Designing an antibody against bovine oocyte-expressed protein homolog

The site on the oocyte-expressed protein homolog of Bos taurus poses a problem of mixed chemistry. Its helices display leucines, methionines and valines among serines, glutamines and charged residues, so an antibody must cover greasy surface without leaving polar groups buried and unpaired. The structures and outcomes here are a model's plausible guesses, not measurements.

Target sequence: MVDNAGDYEARGDRLLGFPLPSPRVRIRPWWFPAQELRNPLVFFLEAWLADLIFGPDRALVPEMEWMSQALLMVDAVDAGNLVEVTVFARPAVQRQVKSVLLSQASVHREQRARAEKMEQLEEFLKAQAPGPQVPQHPVA

Starting antibody Fv: VH: QVQLQESGPGLVKPSQTLSLTCSFSGFSLTSEKDNVGWIRQPSGKGLEWLAHIYDGDFKLYNPSLKSRLTISKDTSKNQVSLKITSVTAADTAVYFCAHDNSEIIGSDYWGQGTLVTVSS VL: DIQMTQSTSSLSASVGDRVTITCRASQSIDGLLNWYQQKPGKAVKLLIYYASTLQSGVPSRFSGSGSGTDYTLTISSLQQEDFATYFCQQRYIFRSTFGQGTKLEIK

Numbering runs sequentially along each chain. Antibody residues carry VH or VL, and unprefixed residues belong to the target. Each step mutates the best design so far, the incumbent, and is judged against it.

Step 1. VH Gly56 only grazes the target's Ala92 and Gln96. True or false: arginine in its place is predicted to cost some binding?

Result: True, predicted binding falls. The arginine lies against Arg95 and Gln96, and neighbouring VH Asp55 loses a backbone hydrogen bond to Gln96. Repulsion from Arg95 is a likely cause.

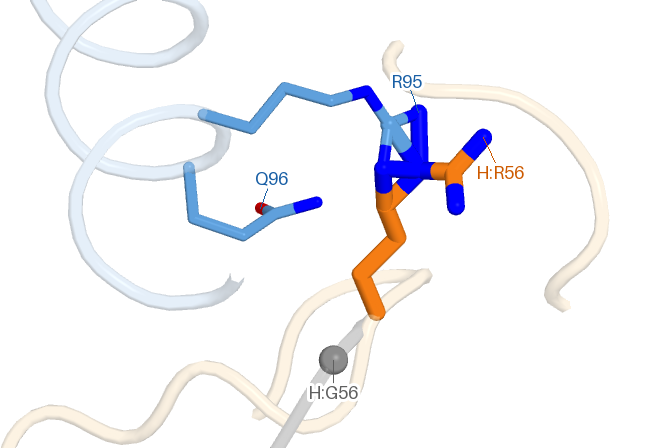
Arginine in place of VH Gly56, near Arg95 and Gln96, with the old residue gray, the new orange and the target's blue. Dashes in these pictures mark polar contacts in a single prediction; the description keeps to bonds found in a majority of the models.

Step 2. VH Ile104 just brushes Val107. Is modelled binding diminished with asparagine in its place?

Result: No, it is about the same, and the incumbent stays. Asparagine also skims Val107, suggesting that this position contributes little.

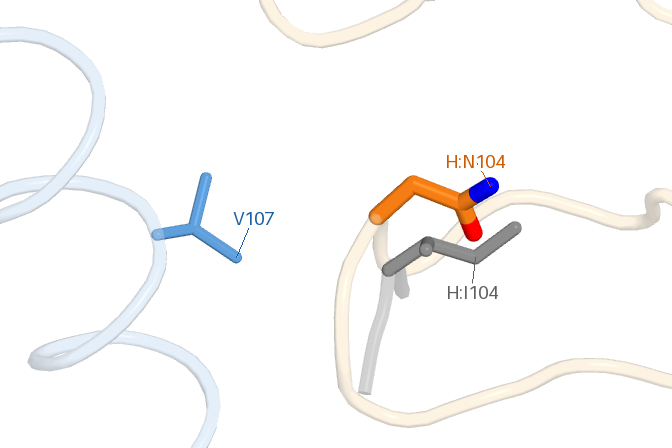
Asparagine in place of VH Ile104, with the target's Val107.

Step 3. VH Ser102, in CDR-H3, makes only faint contact with Ser103. Is leucine in its place a predicted gain-of-affinity mutation?

Result: Yes, predicted affinity improves greatly, and this becomes the incumbent. Leucine settles against Ser99, Val100 and Ser103, with a backbone hydrogen bond to Ser103. Its larger, nonpolar side chain probably covers helix surface that serine leaves open.

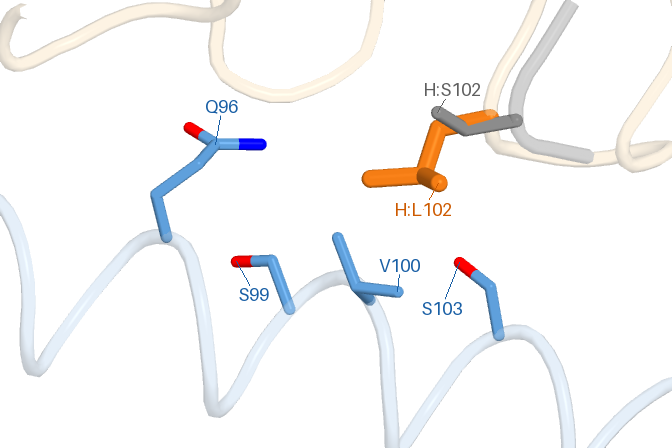
Leucine in place of VH Ser102, with the target's Gln96, Ser99, Val100 and Ser103.

Step 4. VH Glu32 forms a salt bridge with Arg95 and hydrogen bonds with Gln96 and Ser99, while VH Leu102 covers Ser99, Val100 and Ser103. Which way is affinity expected to shift with aspartate in place of VH Glu32 and glycine in place of VH Leu102?

Result: Downward; predicted affinity drops. Aspartate holds only Ser99, and glycine keeps the backbone bond but none of leucine's packing. This step alone cannot apportion the loss.

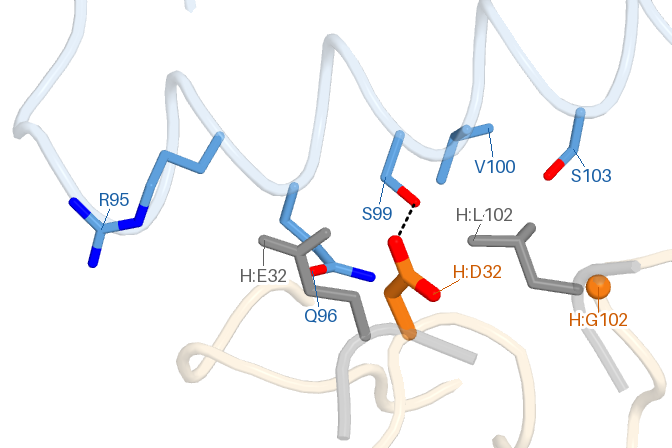
Aspartate in place of VH Glu32 and glycine in place of VH Leu102, with Arg95, Ser99, Val100 and Ser103.

Step 5. VH Ile105 rests on Ser103, Gln104 and Val107. Does threonine in its place improve, impair or maintain computed binding?

Result: It impairs computed binding. Threonine makes a hydrogen bond to Ser103 but gives up the packing, and VH Glu32 loses its salt bridge. The new polar bond seems a poor exchange for nonpolar bulk.

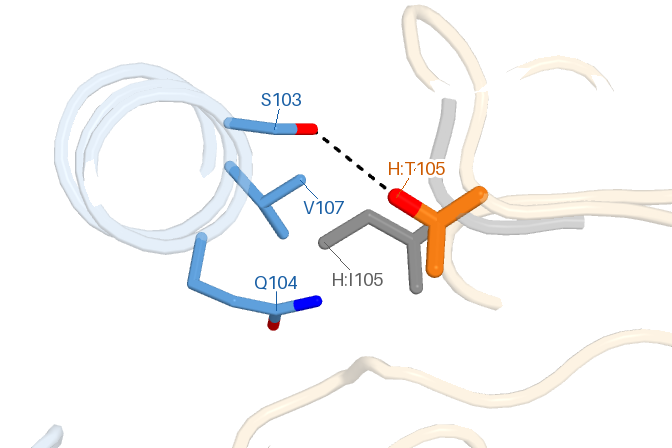
Threonine in place of VH Ile105, with Ser103, Gln104 and Val107.

Step 6. VH Glu32 still engages Arg95, Gln96 and Ser99. True or false: aspartate in its place, alone, is expected to cost binding?

Result: False; predicted binding is retained, and the incumbent stays. The shorter acid keeps Ser99 and loses the other partners, while a salt bridge between VH Asp57 and Arg90 may compensate. This points to glycine as the trouble in step 4.

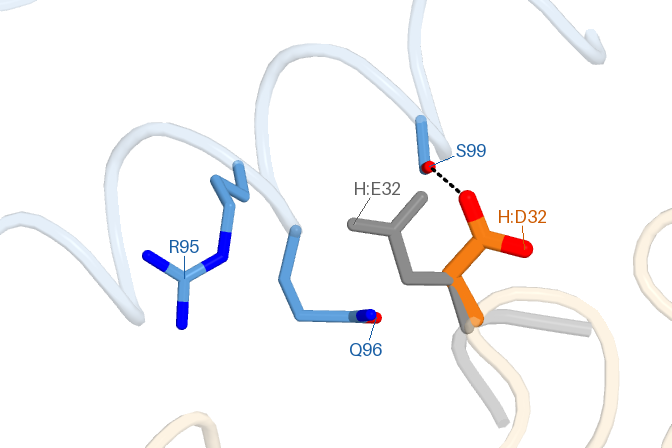
Aspartate in place of VH Glu32, with Arg95, Gln96 and Ser99.

Step 7. VH Phe58, in CDR-H2, sits against Ser68, Val93, Gln96 and Val97, and VL Asp30 touches Leu52. Is modelled binding diminished with asparagine in place of VH Phe58 and methionine in place of VL Asp30?

Result: Yes, modelled binding is sharply diminished. Asparagine forms hydrogen bonds with Arg90 and Gln96, methionine meets Leu52 and Leu60, and the antibody shifts on the target. Losing nonpolar cover over the valines is a plausible cause, though neither mutation is tested alone.

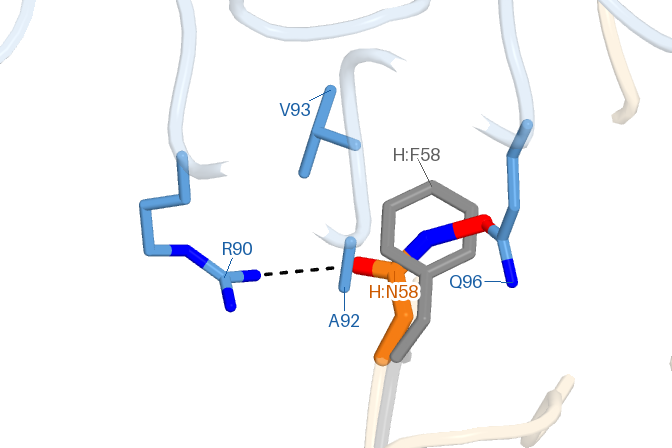
Asparagine in place of VH Phe58, with Arg90, Ala92, Val93 and Gln96, and the old binder overlaid on the new pose.

Step 8. VH Glu32 contacts Arg95, Gln96 and Ser99, whereas VH Asp55 hardly reaches Gln96. Do aspartate in place of VH Glu32 and alanine in place of VH Asp55 bring a predicted gain in affinity?

Result: No, predicted affinity is essentially unchanged, and neither is kept. Aspartate holds Gln96 and Ser99, and alanine stays marginal. Again the Arg95 salt bridge goes and VH Asp57 pairs with Arg90, perhaps an even trade.

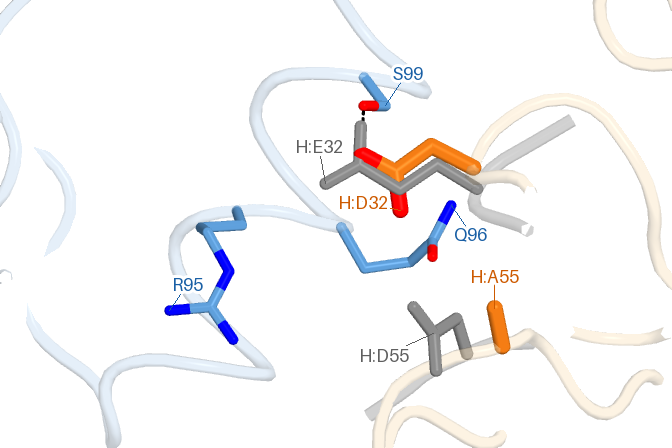
Aspartate in place of VH Glu32 and alanine in place of VH Asp55, with Arg95, Gln96 and Ser99.

Step 9. VL Asp30 touches Leu52, and VL Ile93, in CDR-L3, lies on Leu60 and Met64. In which direction does computed affinity move with glutamine in place of VL Asp30 and tyrosine in place of VL Ile93?

Result: Upward; computed affinity rises, and both mutations join the incumbent. Glutamine stays on Leu52, while tyrosine keeps isoleucine's partners and adds Glu63. The broad ring may cover more surface, or a neutral amide may suit Leu52 better than an acid; the credit cannot be divided.

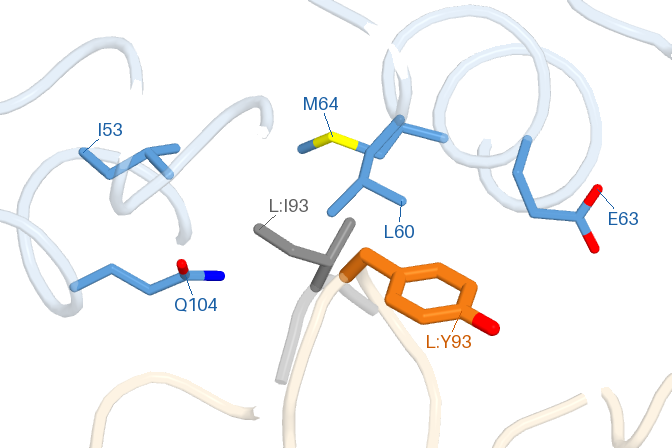
Tyrosine in place of VL Ile93, with Ile53, Leu60, Glu63, Met64 and Gln104.

Step 10. VH Asp55 now pairs with Arg95 and leans on Gln96, while VH Tyr61 grazes Met67. Do asparagine in place of VH Asp55 and valine in place of VH Tyr61 improve, impair or maintain predicted binding?

Result: They are predicted to maintain it, and the incumbent stands. Asparagine loses the salt bridge and only skims Gln96, and valine remains at the fringe of Met67. That salt bridge appears dispensable.

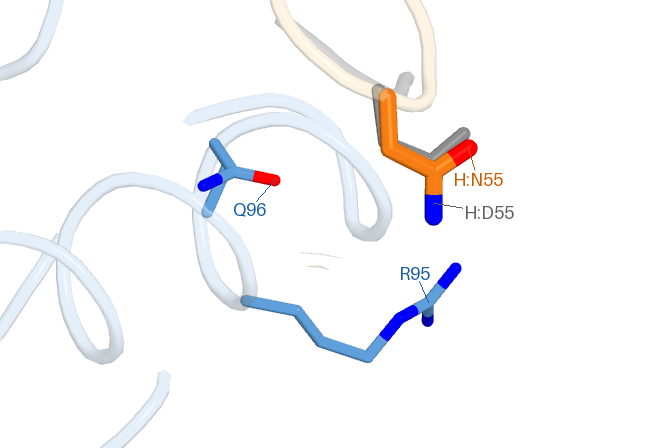
Asparagine in place of VH Asp55, with Arg95 and Gln96.

Step 11. VH Glu103 brushes Val107, and VL Gln27 has no lasting target contact. True or false: tryptophan in place of VH Glu103 and glycine in place of VL Gln27 would cost modelled binding?

Result: False; modelled binding holds level, and neither is adopted. Tryptophan scarcely meets the target's Ser103 and Val107, and glycine finds no steady partner. Bulk presumably earns little unless it settles onto the target.

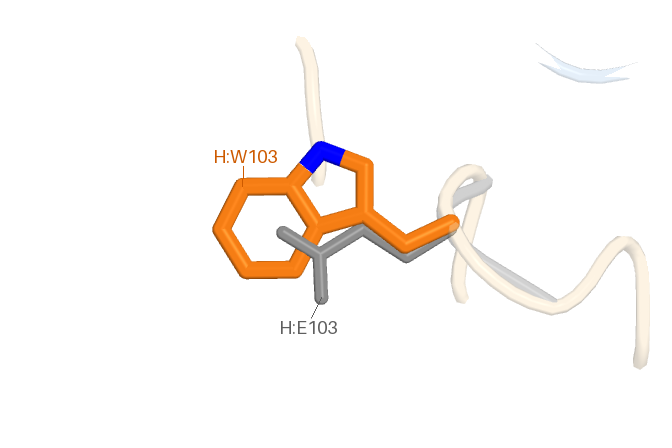
Tryptophan in place of VH Glu103, with no target residue near enough to draw.

Step 12. VL Arg95 lies along the target's Glu63 and Met67, forming a salt bridge with the former. Is predicted binding diminished with leucine in place of VL Arg95?

Result: No, predicted binding is about the same, so the incumbent remains. Leucine keeps Met67 and lets go of Glu63. The charge pair may be worth little once the cost of shedding water is paid.

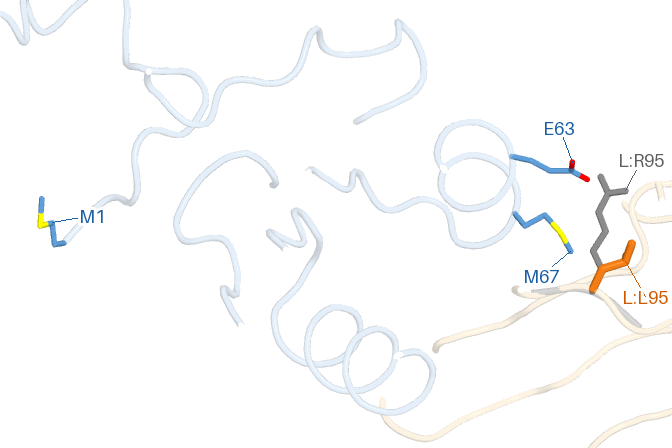
Leucine in place of VL Arg95, with the target's Met1, Glu63 and Met67.

Step 13. VH Glu32 now rests on the target's Arg95 and Gln96, keeping its salt bridge and its hydrogen bond to Ser99. Is aspartate in its place expected to gain affinity in this background?

Result: No, expected affinity hardly moves, and glutamate stays. Aspartate holds only Ser99, this time without a new Arg90 bridge, which suggests that reaching Arg95 is optional.

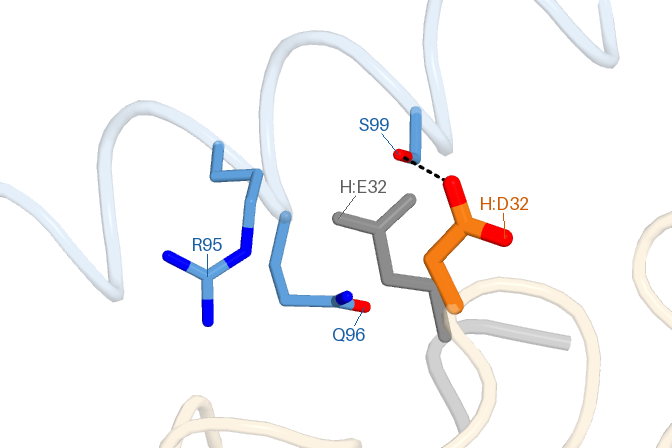
Aspartate in place of VH Glu32, with the target's Arg95, Gln96 and Ser99.

Step 14. VH Phe58 covers Ser68, Val93, Gln96 and Val97. Which way does leucine in its place shift predicted affinity?

Result: Slightly upward in the prediction, and leucine enters the incumbent. It keeps Ser68, Gln96 and Val97, while Val93 now forms a backbone-to-backbone hydrogen bond with VH Gly56. A smaller, still nonpolar side chain may let the loop sit closer.

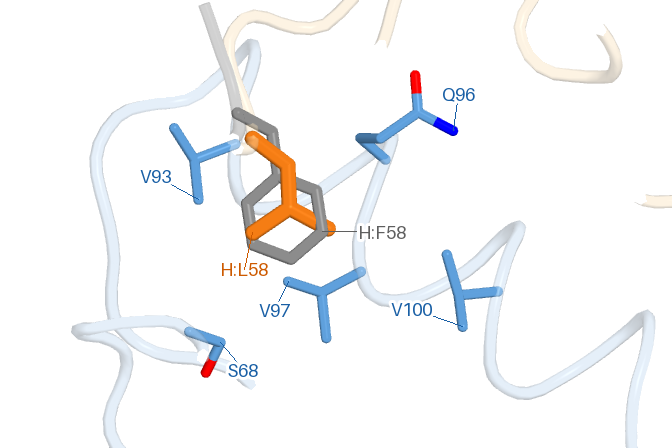
Leucine in place of VH Phe58, with Ser68, Val93, Gln96, Val97 and Val100.

Step 15. VH Leu102 lies across Ser99, Val100 and Ser103. Does glycine in its place, alone, improve, impair or maintain computed binding?

Result: It severely impairs computed binding, so leucine stays. The backbone bond to Ser103 survives, but the packing vanishes and VH Glu32 loses its hydrogen bonds to Gln96 and Ser99. Since serine also fares poorly here, leucine's bulk is probably what counts.

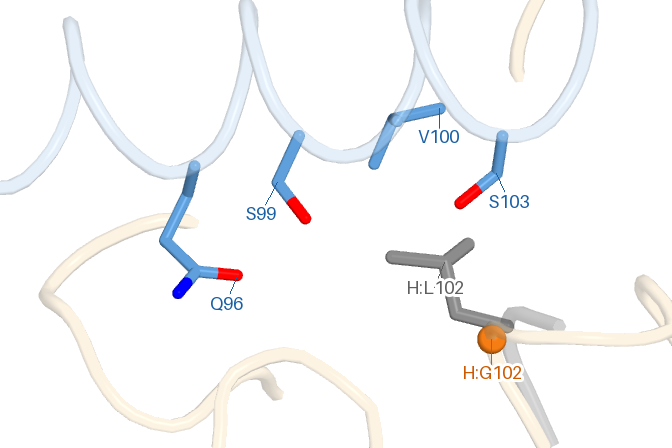
Glycine in place of VH Leu102, with Gln96, Ser99, Val100 and Ser103.

The best design overall comes from step 14 and is predicted to bind far better than the start. It carries leucine in place of both VH Phe58 and VH Ser102, glutamine in place of VL Asp30, and tyrosine in place of VL Ile93.

Final sequence: VH: QVQLQESGPGLVKPSQTLSLTCSFSGFSLTSEKDNVGWIRQPSGKGLEWLAHIYDGDLKLYNPSLKSRLTISKDTSKNQVSLKITSVTAADTAVYFCAHDNLEIIGSDYWGQGTLVTVSS VL: DIQMTQSTSSLSASVGDRVTITCRASQSIQGLLNWYQQKPGKAVKLLIYYASTLQSGVPSRFSGSGSGTDYTLTISSLQQEDFATYFCQQRYYFRSTFGQGTKLEIK

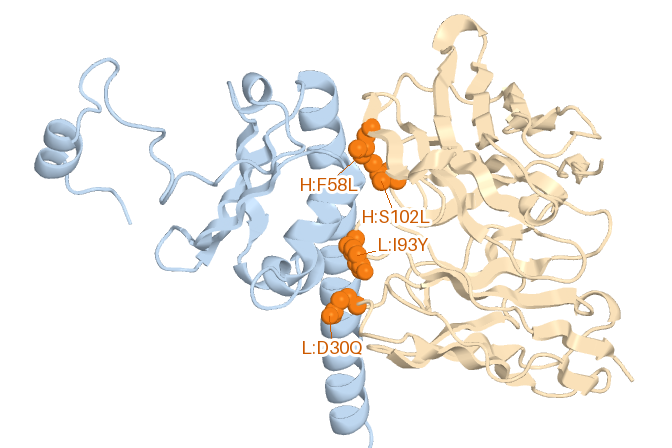
The final complex, with the target pale blue, the antibody pale orange and side chains that differ from the start as orange spheres.

What the predictions favor on this target is well-fitted nonpolar cover along its helices. That means leucine at VH 102 over Ser99, Val100 and Ser103, isoleucine at VH 105 against Gln104 and Val107, and a hydrophobic residue at VH 58 by Val97, with leucine narrowly ahead of phenylalanine. VL Gln30 and VL Tyr93 are favored as a pair, facing Leu52 and the patch around Leu60 and Met64. VL Phe94, among the target's methionines, and VL Tyr50, against His108, also carry the modelled interface, though neither is tested.

Individual salt bridges look negotiable, and mutations at the marginal positions VH 103 and VH 104 change little. The predictions argue against a tiny residue at VH 102, a small polar one at VH 105, a positive charge at VH 56 beside the target's Arg95 and, less certainly, a polar residue at VH 58.